The starting design was a 74-residue minibinder that laid two helices against a RidA family protein from Actinomycetota. All structures and shifts in binding described here came from computation, not experiment.

Target sequence: MVQPAGHYELYTTEQGWVFVSGQTGEDGDRLAPDLSAQTAQAIRNIATILEGAGASLEDVKKTTCFLANIDDFAEFNAAYARGMGTAKPARSTVGVAGLPDGALVEIEAWAFLRQ

Starting binder sequence: SKGGPYAGITKEQAEKLAAALAAVRETKRPLLQLIREYGEEDPVFFDLVRELLKPLTDAESTLIDALFDYEQAN

Predicted structure:
Amino acid sequence: MVQPAGHYELYTTEQGWVFVSGQTGEDGDRLAPDLSAQTAQAIRNIATILEGAGASLEDVKKTTCFLANIDDFAEFNAAYARGMGTAKPARSTVGVAGLPDGALVEIEAWAFLRQ
Amino acid sequence: SKGGPYAGITKEQAEKLAAALAAVRETKRPLLQLIREYGEEDPVFFDLVRELLKPLTDAESTLIDALFDYEQAN
Repeated sequence: MVQPAGHYELYTTEQGWVFVSGQTGEDGDRLAPDLSAQTAQAIRNIATILEGAGASLEDVKKTTCFLANIDDFAEFNAAYARGMGTAKPARSTVGVAGLPDGALVEIEAWAFLRQ
Repeated sequence: SKGGPYAGITKEQAEKLAAALAAVRETKRPLLQLIREYGEEDPVFFDLVRELLKPLTDAESTLIDALFDYEQAN
């Protein structure tokens, strides 16, 4: 299970919303070997966190995706589509100056559980 | 080429796997509801429900991968 690396929770909830902290492609203490594998793992980490809140990827309404290199967009996009499956939330994707621990991708998610 | 390890499944097989995916999701629904209702206030029960969800989530992921490979190939 992914653990917080600092002063934050893996997720918080408010009035049906579930806010999932940014997830990299880390599985325990190890990053997956490439962008596609890290994207798949980041999505699996999100799904695991959501299940702990009683939600699933199908409940996600928005993702924000951070790429260490925006030139990876096409490879990221294919891996993201595979990992999200039938879930198709609104999405932002941006290139950033850097991500922690040499990560190539980080994804945060907002889910909503109807009450 | 036309995709990954599951690209060769037939249309009939893909249709049956899509039905299986729906069934897995329906099985997960009441377990997710138990998480919402009880949460971590009963940690033994919370852990039980999460252990039941693990194989269902793994099956769902495999089904999604197989259907994705089929769609890419067809």

On the binder's first helix, Leu32, Ile35 and Arg36 covered the target's turn from helix to loop around Gly54. Binder Lys28 formed a salt bridge with target Glu51, and binder Arg25 reached target Glu58 and Thr86. On the second helix, Phe46, Thr57 and Ile64 met target Gly52, Glu51 and Gly85, respectively, while binder Asp65, Phe68 and Asp69 gathered around target Arg82. This design was the first baseline, meaning the best so far, to which the next changes were applied.

## Design 1: F46D

F46D put a short acidic side chain where the binder's Phe46 had rested on target Gly52. Predicted binding was weaker, and Phe46 was kept. The complex could not be modelled reliably, so the cause was uncertain. Gly52 lies near the end of a target helix, where exposed backbone carbonyls may disfavor a nearby carboxylate.

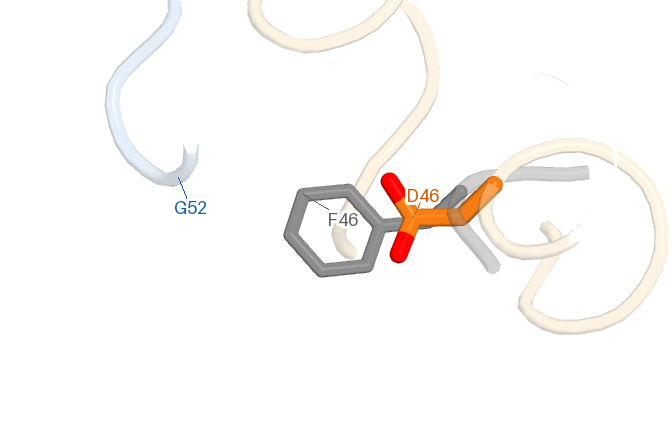
F46D beside target Gly52, with the old side chain in gray, the new one in orange and the target in blue. Each close-up shows one of several predicted models, with close polar atoms joined by dashes; some don't hold up in repeat predictions, and the text doesn't count them.

## Design 2: R25N/F68D

R25N/F68D altered both binder helices. Arg25 had formed a salt bridge with target Glu58 and a hydrogen bond with Thr86, and Phe68 had lain against target Ala81 and Arg82. The pair was expected to hurt and was dropped. No dependable placement of the binder emerged. Losing the ring's packing was a plausible cost, but the two changes could not be separated.

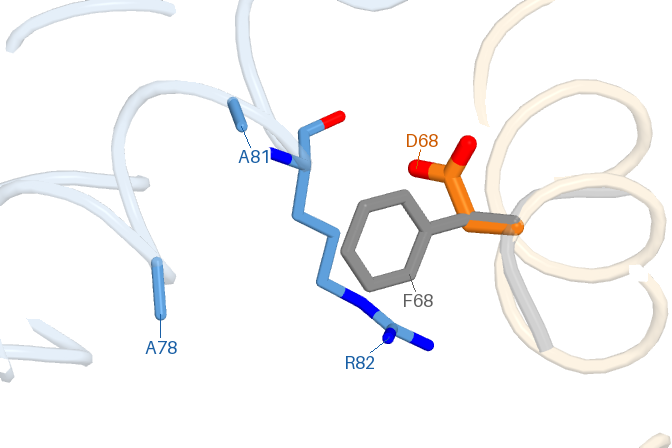
F68D near target Ala78, Ala81 and Arg82, with the variant laid onto the earlier design's pose.

## Design 3: E40K/S61F

E40K/S61F replaced Glu40 on the binder's first helix and Ser61 on its second, neither of which had touched the target consistently. Predicted binding was much stronger, and both changes entered the baseline.

Phe61 settled against target Arg44, Ala47 and Leu57, and binder Asp58 gained a salt bridge with that arginine. Lys40 only grazed target Tyr11. The contacts suggested that the ring filled a nonpolar patch beyond serine's reach, although this design alone could not divide the credit.

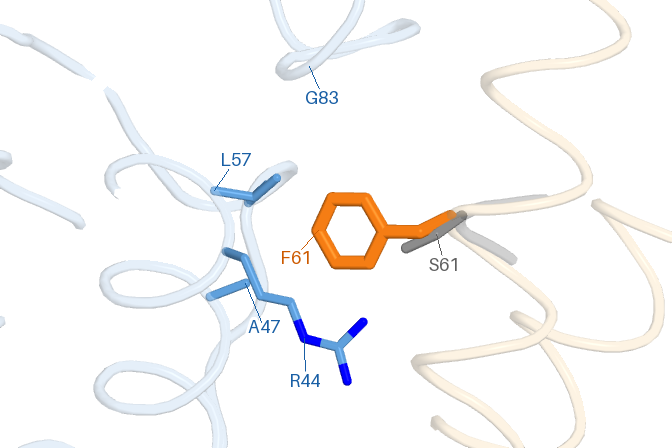
S61F among target Arg44, Ala47, Leu57 and Gly83.

## Design 4: T57Y

T57Y enlarged binder Thr57, which had sat against target Glu51 and hydrogen-bonded to it. The change was predicted to be very damaging, so the threonine stayed. There was no trustworthy model of the new contacts. Tyrosine also has a hydroxyl, but holds it much farther out on a bulky ring, which probably did not fit this central position.

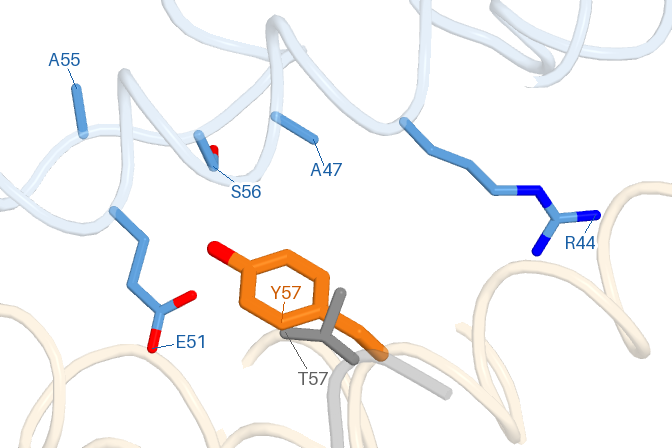
T57Y with target Arg44, Ala47, Glu51, Ala55 and Ser56.

## Design 5: R50D

R50D reversed the charge of Arg50, on the binder's second helix, which had just brushed target Thr48. The baseline stood, as predicted binding was weaker. Asp50 made no lasting contact, though binder Leu32 picked up target Ala55. The small contact lost explained little; added negative charge in the vicinity of target Glu51 may have mattered more.

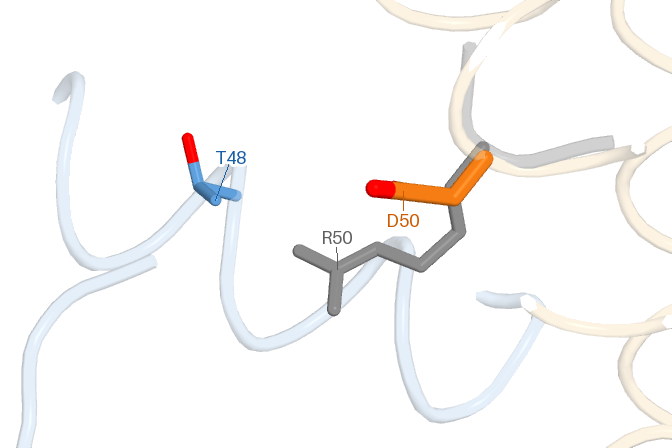
R50D near target Thr48.

## Design 6: R50E/F61A

R50E/F61A placed a longer acid at binder position 50, by target Thr48, and removed the ring that had covered target Arg44, Ala47 and Leu57. Together they were expected to hurt badly, and neither was kept.

Glu50 sat close to the like charge of target Glu51. Ala61 had no consistent partner, and the bridge from binder Asp58 to target Arg44 disappeared. Repulsion and lost packing could both have contributed.

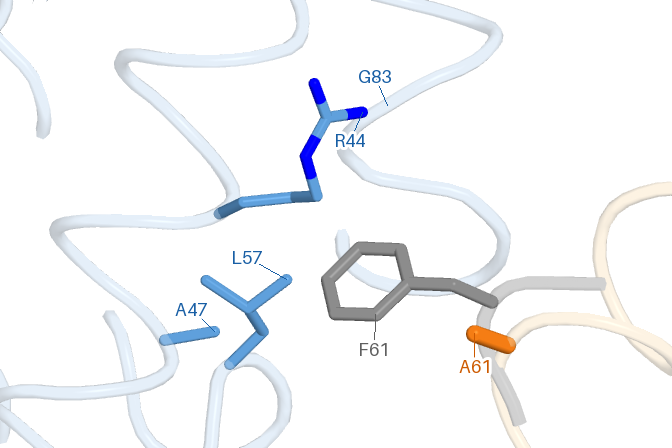
F61A with target Arg44, Ala47, Leu57 and Gly83.

## Design 7: R36K

R36K exchanged one positive residue for another on the binder's first helix. Arg36 had leaned on target Gly54 and Leu113 and hydrogen-bonded to the backbone of Arg114. Predicted binding came out weaker, and arginine remained. Lys36 retained only the Leu113 contact, suggesting that the site used arginine's broad, hydrogen-bonding guanidinium group and that charge alone was insufficient.

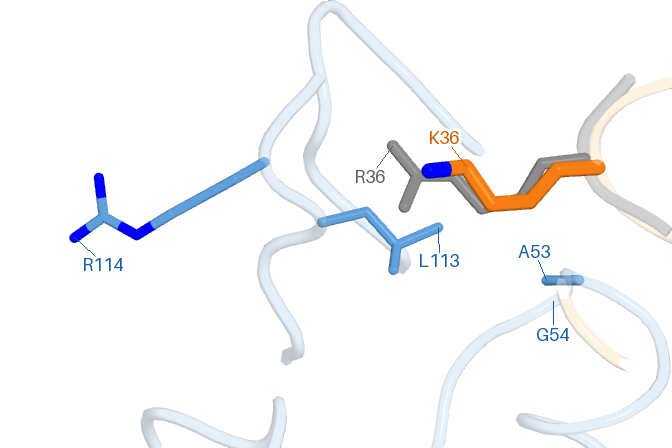
R36K beside target Ala53, Gly54, Leu113 and Arg114.

## Design 8: F61S/I64K

F61S/I64K returned binder Phe61, seated on target Arg44, Ala47 and Leu57, to serine, and replaced binder Ile64, which had been skimming target Arg82 and Gly85. The combination was predicted to be highly damaging and was set aside.

Ser61 made no sustained contact, and binder Asp58 again lost target Arg44. Lys64 lay loosely by target Leu57, Gly83, Met84 and Gly85. The repeated loss of the bridge suggested that the ring helped hold it in place.

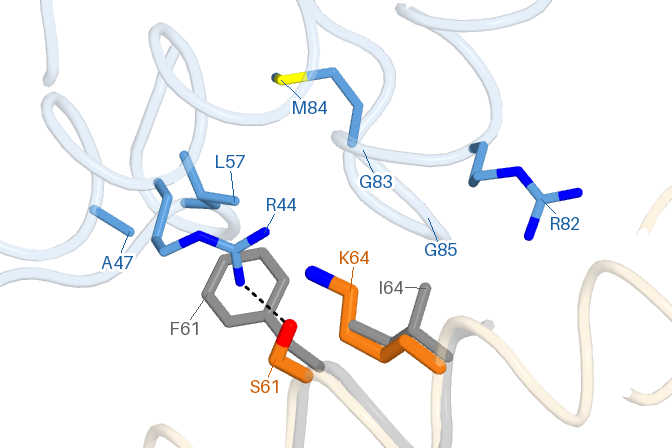
F61S/I64K with target Arg44, Ala47, Leu57 and the stretch from Arg82 to Gly85.

## Design 9: R50Q/F68R

R50Q/F68R neutralized binder Arg50, at the edge of target Thr48, and put a positive charge where binder Phe68 had covered target Ala81 and Arg82. Predicted binding was far weaker, leaving the baseline unchanged.

Gln50 lightly touched target Glu51 and Gly52, and Arg68 made glancing contacts with target Ser36, Ala40 and Arg82. Binder Asp65 lost its bridge to target Arg82. A second arginine may have unsettled that cluster, although its effect was not isolated.

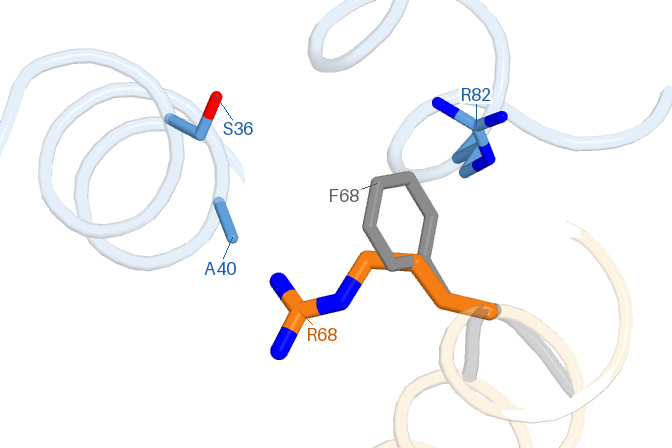
F68R near target Ser36, Ala40 and Arg82, with the old binder laid onto the new pose.

## Design 10: I64N

I64N gave the binder a small amide in place of Ile64, which had made only marginal contact with target Arg82 and Gly85. The change was predicted to be advantageous and was carried forward.

Asn64 fitted more closely against target Gly85. Binder Leu32 gained target Ala55, while binder Glu60 came near the like charge of target Glu58. A glycine loop presents mostly backbone, which may have suited a compact polar group better than a branched hydrocarbon.

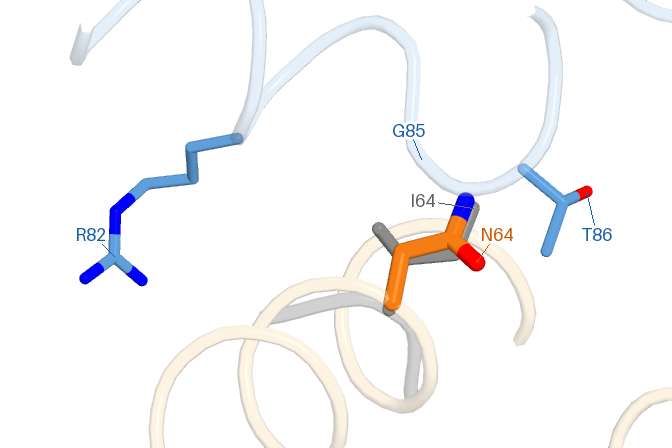
I64N beside target Arg82, Gly85 and Thr86.

## Design 11: R25Q

R25Q removed the charge of binder Arg25, which had lain along target Glu58 in a salt bridge and hydrogen-bonded to Thr86. Predicted binding grew stronger, making this the baseline.

Gln25 hydrogen-bonded to both target residues and still rested on Glu58. On the binder's other helix, Phe61 reached target Ile43, Asn64 bonded to the backbone of target Gly83, and Phe68 added target Ala78. The shorter side chain may have let the binder sit closer while still satisfying both polar partners.

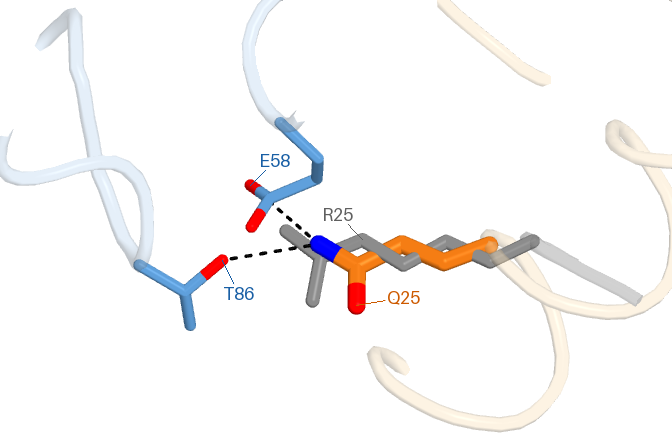
R25Q with target Glu58 and Thr86.

## Design 12: F46K

F46K swapped the binder's ring over target Gly52 for a long, positive side chain. It was predicted to be tolerated, with no clear gain, so the baseline kept Phe46. Lys46 lay against Gly52 and hydrogen-bonded to its backbone. Unlike aspartate, lysine offers a hydrocarbon stretch and a donor for a carbonyl, which apparently compensated for the ring.

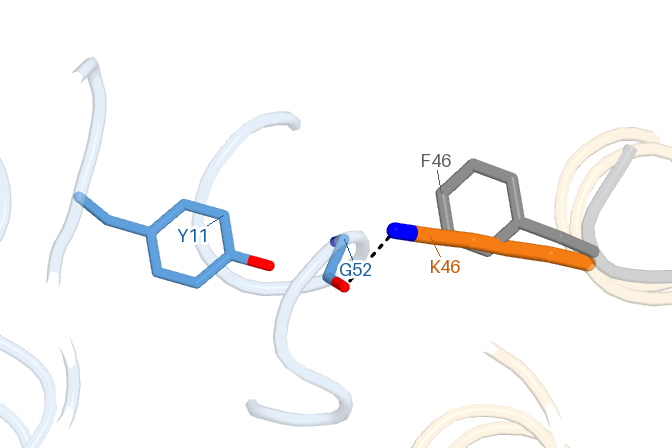
F46K near target Tyr11 and Gly52.

## Design 13: F61L/D65N

F61L/D65N made two chemically modest changes. Binder Phe61 had spanned target Ile43, Arg44, Ala47 and Leu57, and binder Asp65 had pressed against target Arg82 in a salt bridge. The pair was expected to hurt severely and was not retained.

Leu61 reached only Arg44, while Asn65 touched Arg82 without the charge pairing. Leucine seemed too small for the patch, though the lost bridge might also have played a part.

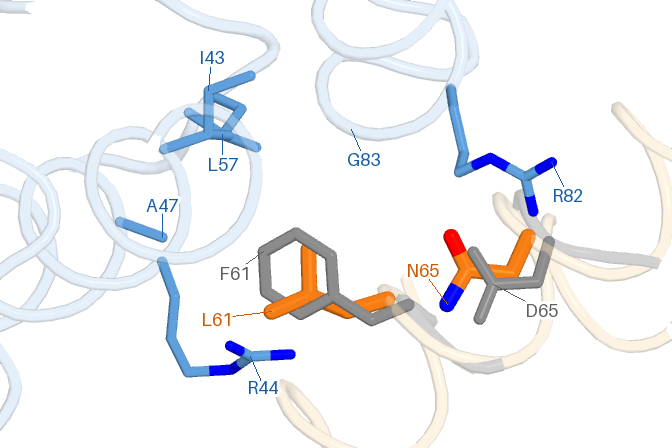
F61L/D65N with target Ile43, Arg44, Ala47, Leu57, Arg82 and Gly83.

## Design 14: Q25V/R50T

Q25V/R50T introduced two short, branched residues. Binder Gln25 had bonded to target Glu58 and Thr86, and binder Arg50 had hovered at target Thr48, Glu51 and Gly52. With weaker predicted binding, the design was left behind.

Val25 scarcely reached Glu58, and Thr50 had no regular contact. Binder Arg29 gained a bridge to target Glu58, and binder Glu60 no longer sat near that acid. However, binder Leu53 lost its packing against target Glu51, and binder Asn64 its bond to target Gly83. The lost contacts apparently outweighed the better charge arrangement.

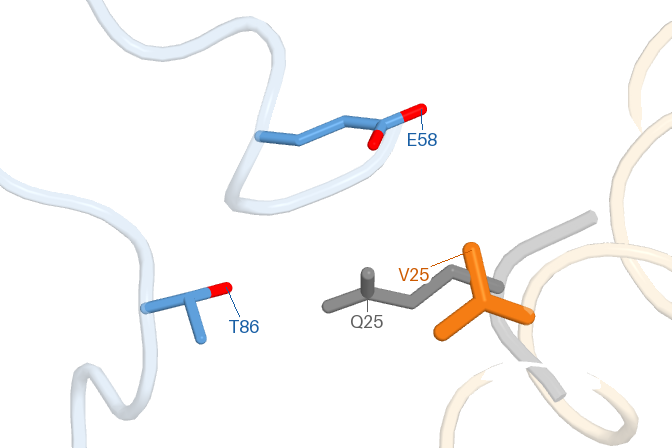
Q25V beside target Glu58 and Thr86.

## Design 15: R36K/F46I

R36K/F46I replaced binder Arg36, by then bonded to the backbone of target Gly54 and resting on Gly54 and Leu113, along with binder Phe46 over target Gly52. This was predicted to be damaging, and both original residues stayed.

Lys36 bonded instead to the backbone of target Arg114, and Ile46 fell out of steady contact. Binder Ile35 gained target Gly52, but binder Leu53 lost target Glu51. Thinner coverage of the target's turn was a likely cause, consistent with R36K alone.

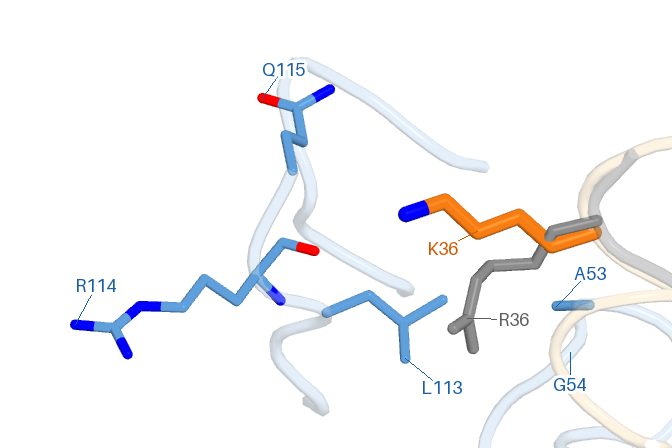
R36K with target Ala53, Gly54, Leu113, Arg114 and Gln115.

## Design 16: L53K

L53K put a positive charge on the binder's second helix, where Leu53 had rested against target Glu51. Predicted binding was much weaker, and leucine was retained. The binder could not be placed with confidence, so no contacts explained the result. Leucine may have supported nonpolar packing, at the interface or between the binder's helices, that a possible charge pair could not replace.

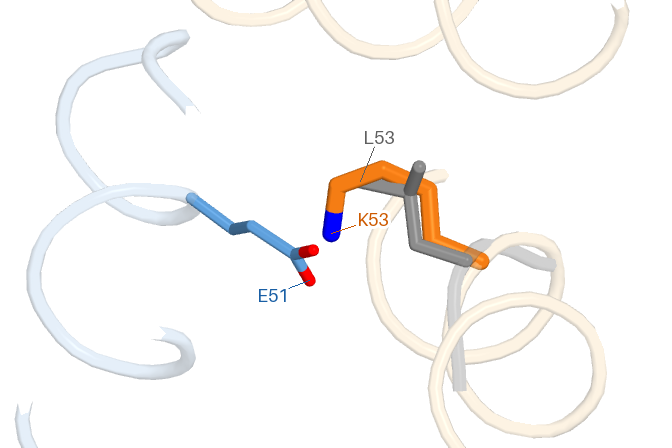
L53K near target Glu51.

## Design 17: R50M/D65A

R50M/D65A removed two binder charges. Arg50 had only grazed target Thr48, Glu51 and Gly52, whereas Asp65 had held a salt bridge with target Arg82. The pair was expected to help, and both changes were adopted.

Met50 lay against target Glu51 and Gly52, and Ala65 still touched target Arg82, which kept its bridge to binder Asp69. Methionine's flexible, nonpolar chain may have turned a loose contact into useful packing, but neither change was tested alone.

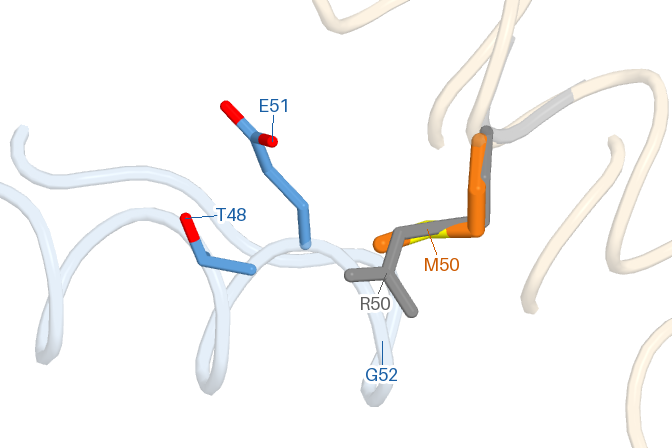
R50M beside target Thr48, Glu51 and Gly52.

## The resulting binder

Design 17 was the best overall, carrying R25Q/E40K/R50M/S61F/I64N/D65A. Its interface was modelled with confidence, and its predicted binding was far stronger than that of the starting design.

Final binder sequence: SKGGPYAGITKEQAEKLAAALAAVQETKRPLLQLIREYGKEDPVFFDLVMELLKPLTDAEFTLNAALFDYEQAN

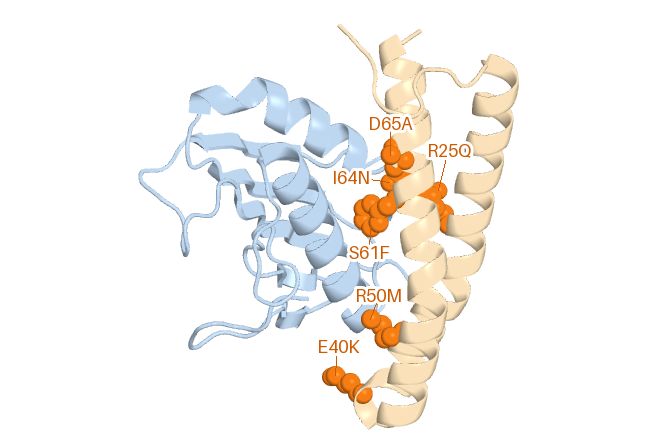
The whole final complex, with the target in pale blue, the binder in pale orange and side chains that differ from the start as orange spheres.

The predictions favored a large aromatic residue at binder position 61, covering target Ile43, Arg44, Ala47 and Leu57, with binder Asp58 pairing with the arginine. Every design that removed this ring had much weaker predicted binding, though each carried a second change. Around target Glu51 to Gly54, the favored binder used a small Thr57, a positive Lys28, nonpolar Leu32, Ile35, Met50 and Leu53, and arginine at 36. Position 46 accepted phenylalanine or lysine.

Neutral amides were favored at binder positions 25 and 64, with glutamine bonding to target Glu58 and Thr86 and asparagine to the backbone of target Gly83. At target Arg82, binder Phe68 supplied packing and Asp69 the opposite charge, while the bridge from position 65 appeared dispensable, at least alongside Met50.

The predictions argued against tyrosine's bulk at binder position 57, acids at 46 or 50, and lysine at 36 or 53. On the less certain evidence of paired changes, they also disfavored valine at 25, a smaller side chain at 61 and a charged one at 68.